Tuning a minibinder against a Clostridiaceae peptidase domain

A tyrosine projects from the first strand of the target, a peptidase S24/S26A/S26B/S26C domain-containing protein from a Clostridiaceae bacterium. Beside it lie an arginine, a leucine-rich helix and another exposed strand. The starting binder, 68 residues long, pairs one of its own strands with each target strand and lays two helices alongside.

Target: MTYKRIVSCKDLFPLVEELLRQNLRVKFTVSGNSMLPFIRHNKDKVLLGTFCKVKLGDIVLFRICNKYILHRIYKVRGGTVYTIGDACLYSDGSVPVCDVIGRVERIYRGDLSIDCNNVVWCLVFTMWRKLRIFRRQLLYLYTLVARIRRRIIKGV

Starting binder: MLEFSFSVSAADARILIKALEELLRRERRRSKKSESYKFIKELLEQVKKLLKSGVPSISFTFFYEKDD

Predicted complex (target, then binder):
């Protein structure tokens, strides 16, 4: 039995927060390009769960200035985390852990299911974080390859 | 339009009802957000109705627009 409805973000995200507090998991489509190349705008989904502790490299949903952002932790200091989008050049700054709503457990990239605790994927995410100084060039290469792929598909 | 979904078994429906009742209580305290209160109240009533019908699981799909 499936219940379907159109809702506003202001009504939806308080529901998400309460579901996670009760240890329920939620899946949603990610909006925005800030988590490229791993999570594509309006295509890919994530499985969001609760957390006891966050760690370096986790993808988290957090609240800042009445907005909800899904970015990666690159530094943890006490009760504070520091986040940046995978496609962003600049940090979001510091985020109190109490404003972190949930932690991503899986990424659904098309038919590919990525376990965020998988060792190989953790290495890939770590390498992406450490190559931050080359991020502009790596993202440009990604977008160039994506444009070429789209032309080949449309040409068919 | 963006999709948000979750599902619960009939066994876990009590957890979902508890979550919705807590959220409804909070929204009642914010009387100026009566639209949000009505949404949570309607959702709670749907969960209770579906649970009484004896279905083995309940799935919810919400569609929303990013405001940015």
């Amino acid at each position: 039995m499936t219940y379907k409805r159109i809702v506003s973000c202001k009504d939806l995200f308080p529901l998400v927060e309460e579901l996670l507090r009760q240890n329920l998991r939620v899946k949603f489509t990610v909006s925005g390009n800030s988590m490229l190349p791993f999570i594509r705008h309006n295509k890919d989904k994530v499985l969001l769960g609760t957390f006891c502790k966050v760690k370096l490299g986790d993808i988290v949903l957090f609240r800042i200035c009445n907005k909800y952002i899904l970015h990666r932790i690159y530094k943890v200091r006490g009760g504070t985390v520091y986040t940046i989008g995978d496609a962003c050049l600049y940090s979001d700054g510091s985020v109190p852990v109490c404003d972190v709503i949930g932690r991503v457990e899986r990424i659904y990239r098309g038919d590919l299911s990525i376990d965020c605790n998988n060792v190989v994927w953790c290495l890939v995410f770590t390498m992406w974080r450490k190559l931050r100084i080359f991020r502009r060039q790596l993202l440009y290469l990604y977008t160039l390859v994506a444009r070429i792929r789209r032309r080949i598909i449309k040409g068919v | 339009m963006l999709e948000f979904s979750f599902s619960v078994s009939a066994a876990d429906a009590r957890i979902l009802i508890k979550a919705l009742e807590e959220l409804l209580r909070r929204e009642r305290r914010r009387s100026k957000k009566s639209e949000s209160y009505k949404f949570i109240k309607e959702l709670l009533e749907q969960v209770k109705k579906l649970l009484k019908s004896g279905v083995p699981s309940i799935s919810f799909t919400f569609f929303y627009e990013k405001d940015d």

All structures and changes in binding described here come from computation, not measurement. Each mutant is made from and compared with the parent, the best design so far.

Mutant 1. F4Y + E22D is flagged for a predicted loss of affinity. In the parent, binder Phe4 lies on the first strand against target Leu12, Val16, Val26 and Phe28, while Glu22 on the first helix touches target Glu18. The mutant has no reliable modelled pose, but a hydroxyl may be hard to bury among such nonpolar neighbors.

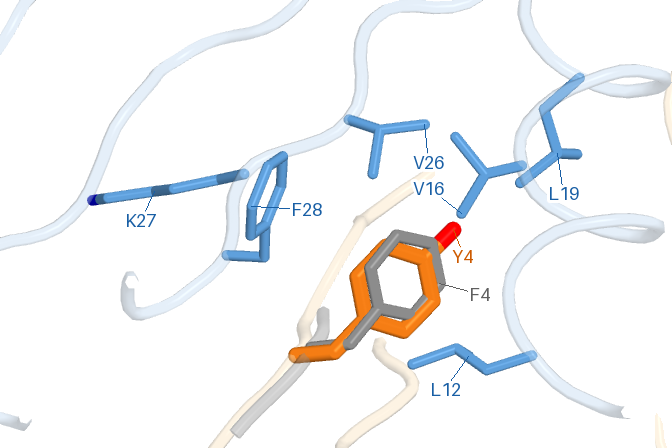
F4Y near target Leu12, Val16, Val26 and Phe28, with the old side chain gray, the new one orange and target residues blue. Here and below, any dashes link polar atoms that lie close in one sampled model; some don't hold up in repeat predictions, and the text doesn't count them.

Mutant 2. With L50V + F62K, predicted binding falls steeply. Binder Leu50 rests on target Met1, and Phe62, on the second strand, spans target Tyr3, Arg5, Val7, Leu12 and Leu15. The new contacts are uncertain, though lysine would plausibly suffer from bringing a positive charge into a greasy patch beside an arginine.

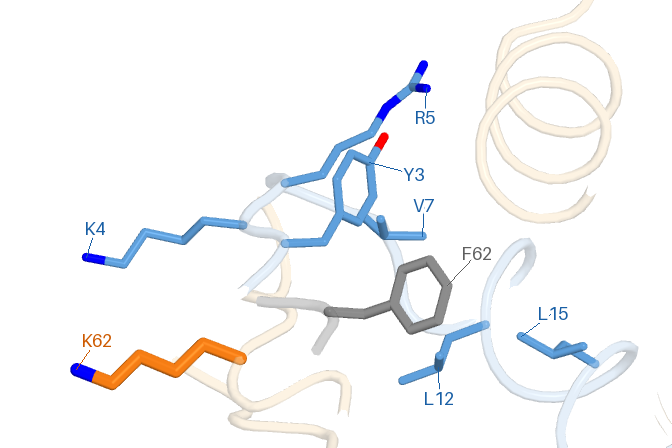
F62K beside target Tyr3, Arg5, Val7, Leu12 and Leu15.

Mutant 3. The binder bearing F4D + E35R + Y64H is predicted to stick far worse than the parent. Binder Glu35 has no steady partner to lose, but Phe4 fills a nonpolar pocket and Tyr64 covers target Val7, Cys9 and Leu12. No trustworthy pose emerges; burying aspartate is one likely cost.

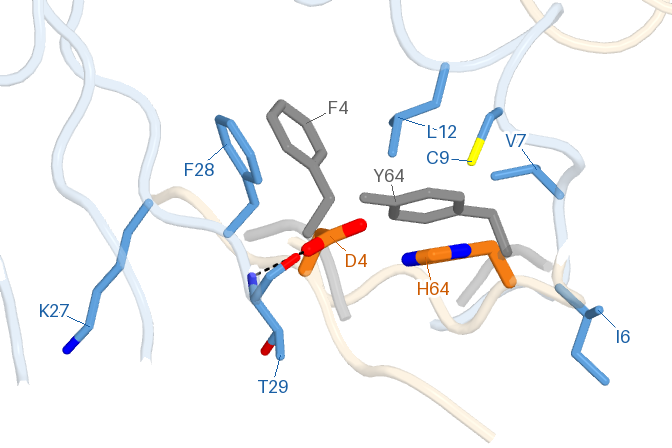
F4D and Y64H with target Val7, Cys9, Leu12 and Phe28.

Mutant 4. F39M + L43I + S59T is expected to bind about as tightly as the parent, which is retained. On the binder's second helix, Met39 keeps phenylalanine's contacts with target Arg5, Val7 and Leu15, trading Asp11 for Leu12. Binder Ile43 holds target Leu15 but releases Tyr3, and Thr59 preserves the strand pairing. This face seems to tolerate modest hydrophobic exchanges.

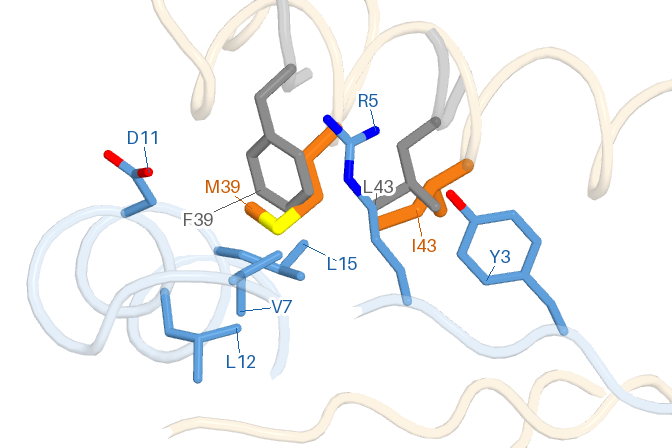
F39M and L43I facing target Tyr3, Arg5, Val7 and Leu15.

Mutant 5. In F4L + F39M + T61I, the modelled interaction is strengthened, and this mutant becomes the parent. Binder Leu4 keeps the pocket contacts and also reaches target Phe13, while Met39 retains phenylalanine's partners. Binder Ile61 maintains backbone hydrogen bonds to target Tyr3 and Arg5 and adds packing on Thr2 and Lys4. The extra nonpolar contact may help, but no single edit can be credited.

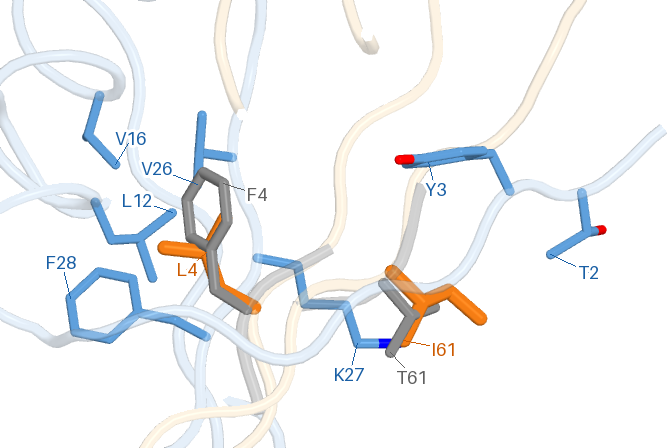
F4L and T61I with target Thr2, Tyr3, Leu12, Val26 and Phe28.

Mutant 6. Built from that parent, S5T + S59T is the stronger binder by prediction, and both edits carry forward. As the serines did, binder Thr5 hydrogen-bonds through its backbone to target Lys27, and Thr59 to target Met1 and Tyr3. No new contact explains the gain; threonine's preference for strands may steady the paired edges.

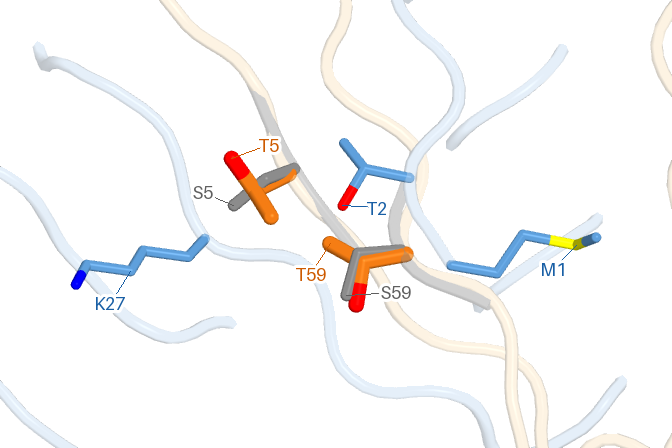
S59T and S5T alongside target Met1, Thr2 and Lys27.

Mutant 7. L16F + E42D + Y64K is flagged for a large predicted loss of affinity. In this parent, binder Tyr64 packs on target Val7, Cys9, Leu12 and Phe13 and hydrogen-bonds to the Thr29 backbone; lysine keeps only Cys9. Binder Asp42 preserves the links to target Tyr3 and Arg5, and Phe16 trades target Gln22 for Leu19. The missing ring is the likeliest cause.

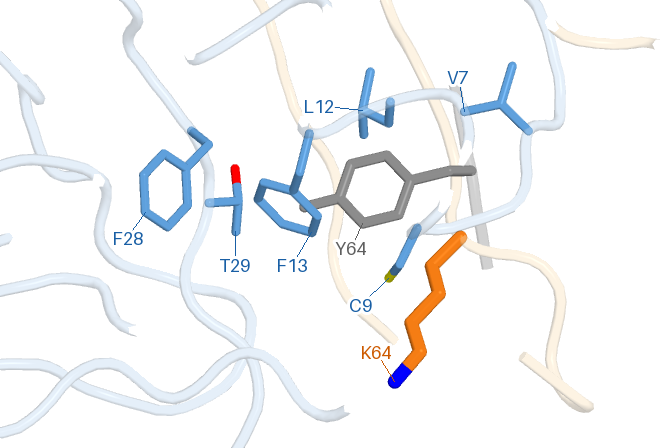
Y64K near target Val7, Cys9, Leu12, Phe13 and Thr29.

Mutant 8. With R26I + F62I, predicted binding goes down. Removing binder Arg26 takes a like charge away from target Arg21, which ought to be harmless or helpful. Binder Ile62, however, keeps only target Leu12 from phenylalanine's broad patch, and Thr59 loses its backbone bond to target Tyr3. A short, branched side chain probably fits position 62 poorly.

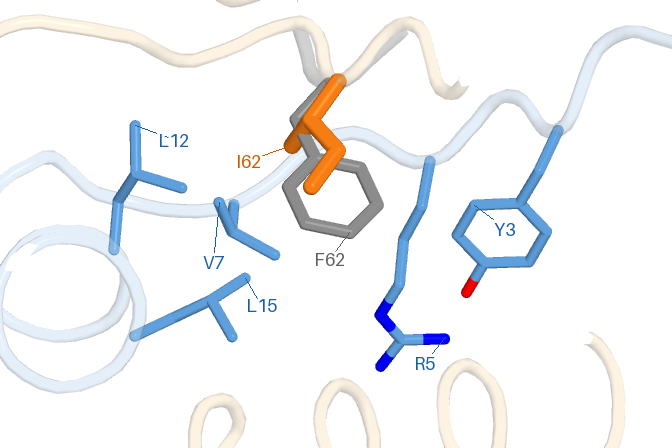
F62I with target Tyr3, Arg5, Val7, Leu12 and Leu15.

Mutant 9. The binder bearing L20Y + L43W is expected to hold the target much less well than the parent. Binder Tyr20 packs on target Leu15 and Glu18, where leucine only grazed Leu15, and Trp43 adds target Leu19. Yet binder Glu42 loses its hydrogen bond to target Tyr3, and Ala19 leaves target Gln22. The bulky rings may crowd the helices out of position.

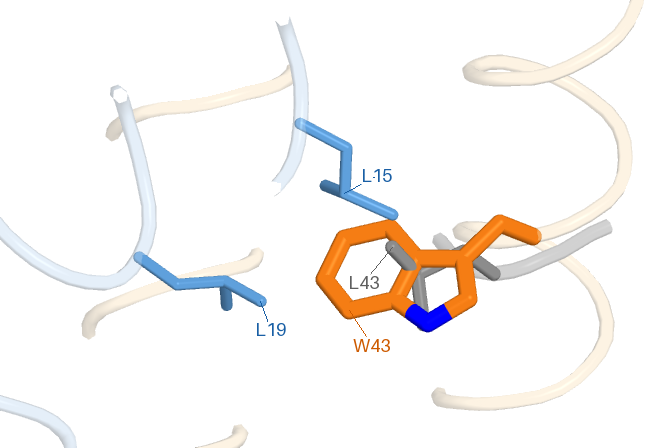
L43W against target Leu15 and Leu19.

Mutant 10. R26Y + I61D is predicted to bind much like the parent, which stays. Binder Tyr26 removes the like-charge pairing with target Arg21 and finds no steady partner. Binder Asp61 gives up packing on target Thr2 and Lys4 but keeps its backbone bonds. Unless the edits offset each other, position 61 contributes mainly through its backbone.

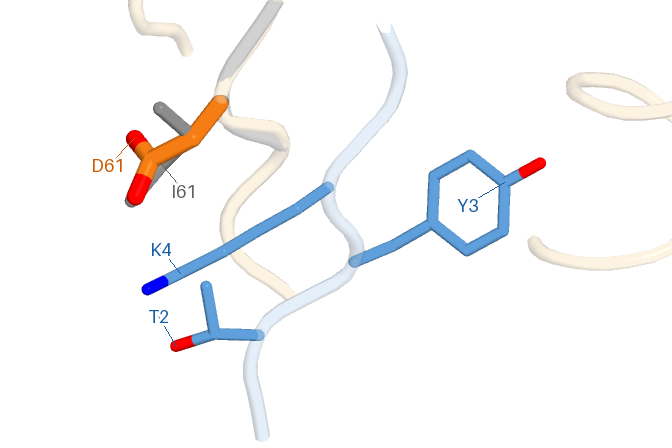
I61D alongside target Thr2, Tyr3 and Lys4.

Mutant 11. In L4N + A19F + I61V, the computed interaction is greatly weakened, and the binder cannot be placed with confidence. Asparagine would put a polar amide into the target pocket held by binder Leu4, and phenylalanine could crowd target Gln22, which binder Ala19 touches. Valine seems the mildest edit, since position 61 appears to accept even aspartate.

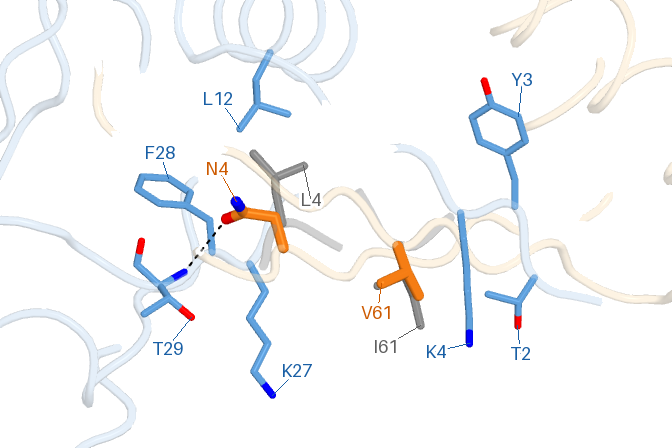
L4N and I61V with target Thr2, Tyr3, Lys4, Leu12 and Phe28.

Mutant 12. F6Q + S36A + E65H is by far a weaker predicted binder than its parent. On the binder's first strand, Phe6 packs on target Leu19 and Val26; glutamine loses Val26 and hydrogen-bonds to the target Arg25 backbone. Binder Ala36 still meets target Asp11, and position 65 remains peripheral. The new bond probably cannot repay the lost hydrophobic cover.

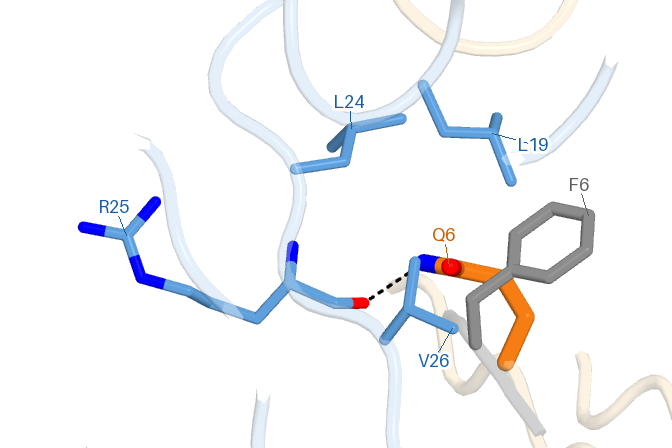
F6Q near target Leu19, Leu24, Arg25 and Val26.

Mutant 13. E35Y + Q46M + F60L is flagged as making little predicted difference to affinity, so the parent stands. Binder Glu35 now forms a salt bridge with target Arg5; tyrosine substitutes a hydrogen bond and packs on target Asp11. Binder Met46 and Leu60 both stay against target Tyr3, suggesting that its ring accepts varied neighbors.

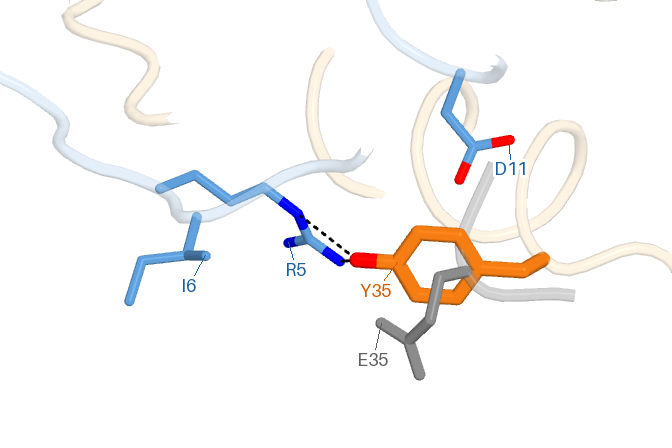
E35Y beside target Arg5, Ile6 and Asp11.

Mutant 14. With E35Q + V55N + Y64A, predicted binding drops sharply. Binder Gln35 replaces the salt bridge to target Arg5 with a hydrogen bond, much as tyrosine did, and loop position 55 still only brushes target Met1. Binder Ala64 keeps just Cys9 among its target partners. New backbone bonds from binder Glu65 apparently fail to compensate for the ring.

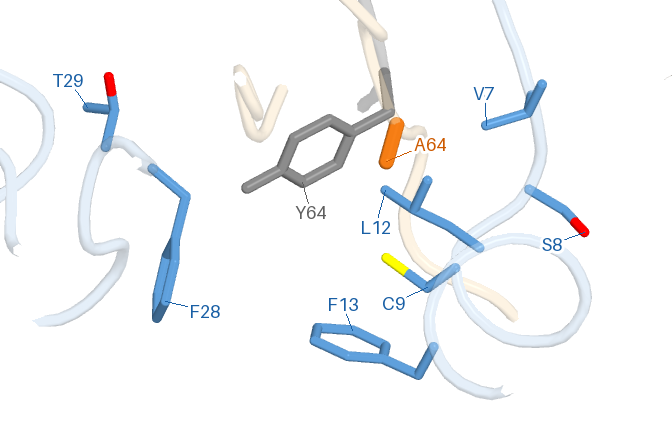
Y64A with target Val7, Cys9, Leu12, Phe13 and Thr29.

Mutant 15. The binder bearing S36A + V55E is predicted to stick better than the parent and replaces it. Binder Ala36 touches target Asp11 as serine did, while Glu55 packs against target Met1, which valine scarcely reached. Alanine may stabilize the second helix, and glutamate offers reach with a soluble tip, but these small contact changes leave the cause open.

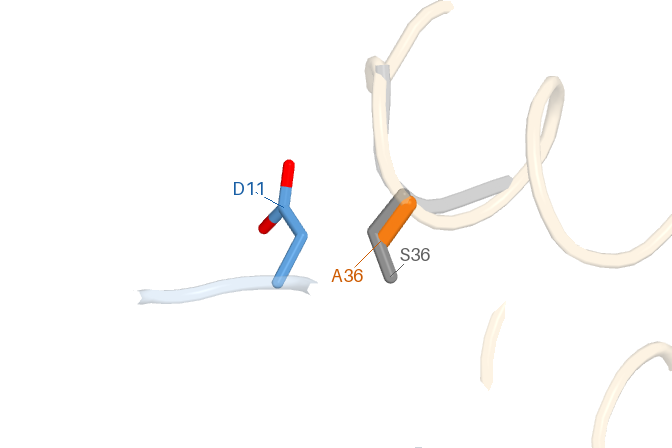
S36A next to target Asp11.

Mutant 16. L2F + E55L + S57T is expected to bind more loosely than the parent. Binder Phe2 extends leucine's contact with target Thr29 to Ser31, His41 and Asn42. Binder Leu55 still packs on target Met1, and Thr57 remains marginal. The contacts offer no clear explanation, although the ring's new neighbors are all polar and may reward it little.

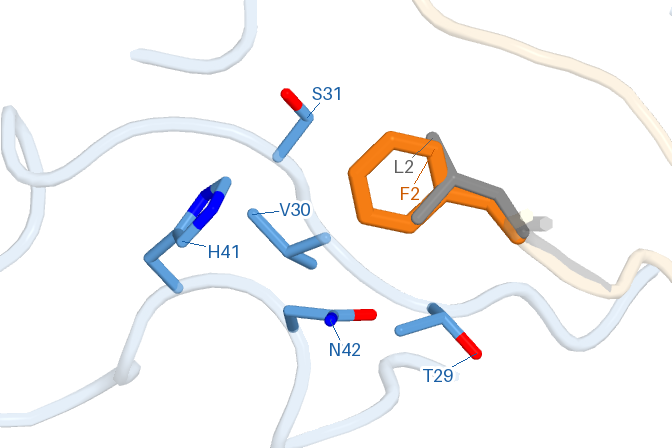
L2F near target Thr29, Ser31, His41 and Asn42.

Mutant 17. In F6G + L16H + A36N, the modelled interaction is severely weakened. Binder Gly6 abandons target Leu19 and Val26, His16 keeps target Leu24 but loses Gln22, and Asn36 only skims target Asp11. Glycine both removes the ring and favors strands poorly, so position 6 is again a reasonable suspect.

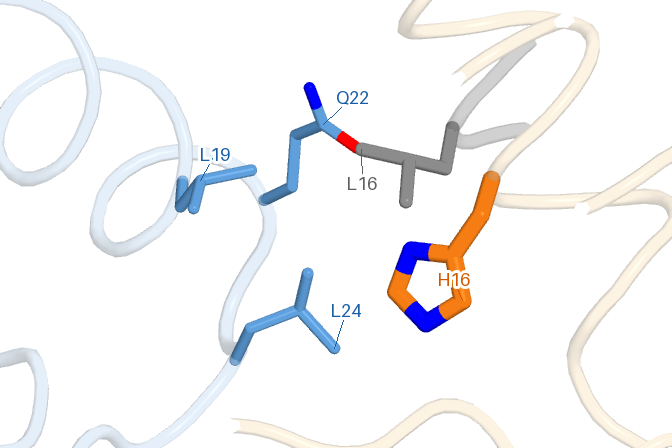
L16H with target Leu19, Gln22 and Leu24.

Mutant 18. Made from the same parent, L2V + L4Q + Y64W is predicted to be much the weaker binder, with no dependable pose. Valine shortens the binder side chain resting on target Thr29, glutamine makes the pocket residue polar, and tryptophan enlarges the ring over target Val7 and Phe13. The glutamine alone might suffice, so tryptophan's effect remains unknown.

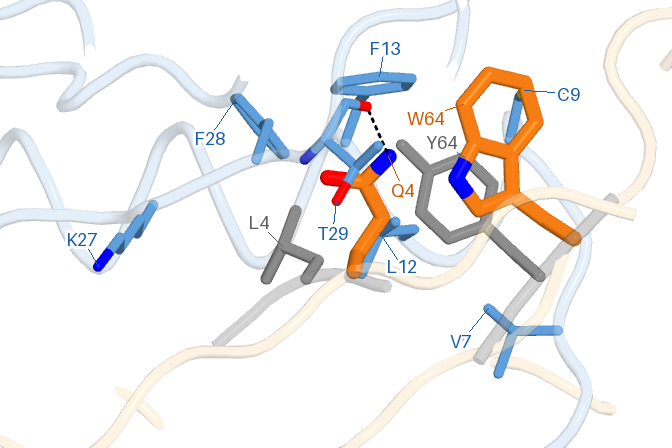
L4Q and Y64W with target Val7, Leu12, Phe13 and Phe28.

Mutant 19. I15G + I40V + F62M is flagged for a predicted gain in affinity and becomes the parent. Binder positions 15 and 40 have little or no target contact before or after. Binder Met62 keeps target Arg5, Val7 and Leu12 but releases Tyr3 and Leu15, while binder Leu43 picks up Tyr3. Flexible methionine may fit where branched isoleucine does not, although the other edits could act through the fold.

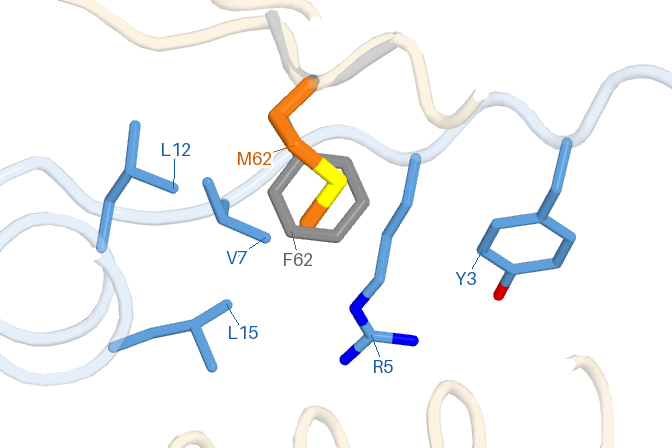
F62M beside target Tyr3, Arg5, Val7, Leu12 and Leu15.

This last mutant is the best design overall, with a confidently modelled interface and predicted binding far better than at the start. It carries F4L + S5T + I15G + S36A + F39M + I40V + V55E + S59T + T61I + F62M.

Final binder: MLELTFSVSAADARGLIKALEELLRRERRRSKKSEAYKMVKELLEQVKKLLKSGEPSITFIMFYEKDD

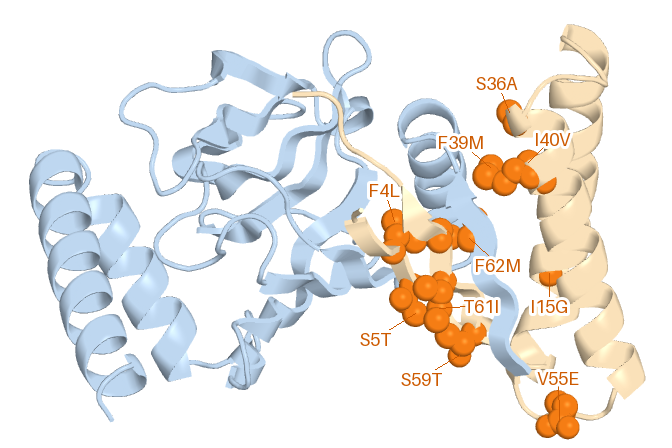
The final complex, with the target pale blue, the binder pale orange and side chains that differ from the start as orange spheres.

For this target, the predictions favor hydrophobic side chains anchored by strand pairing on both sides. Binder positions 3 and 5 pair with target Thr29 and Lys27, and positions 59, 61 and 63 with the target strand from Met1 to Val7; threonine suits 5 and 59. The favored anchors are leucine or phenylalanine at 4 against target Leu12, Val26 and Phe28, phenylalanine at 6 over Leu19 and Val26, methionine or phenylalanine at 62 over Val7 and Leu12, and tyrosine at 64 over Val7, Cys9, Leu12 and Phe13. On the binder's second helix, methionine at 39 and leucine at 43 cover target Leu15, while glutamate at 42 engages target Tyr3 and Arg5. Positions 35, 46 and 60 and the side chain at 61 appear more forgiving.

The predictions argue against polar groups at binder position 4, charge or a short branched chain at 62, removing the ring at 6 or 64, and adding bulk at 20 and 43 together. Since every mutant combines edits, each of these preferences remains an inference.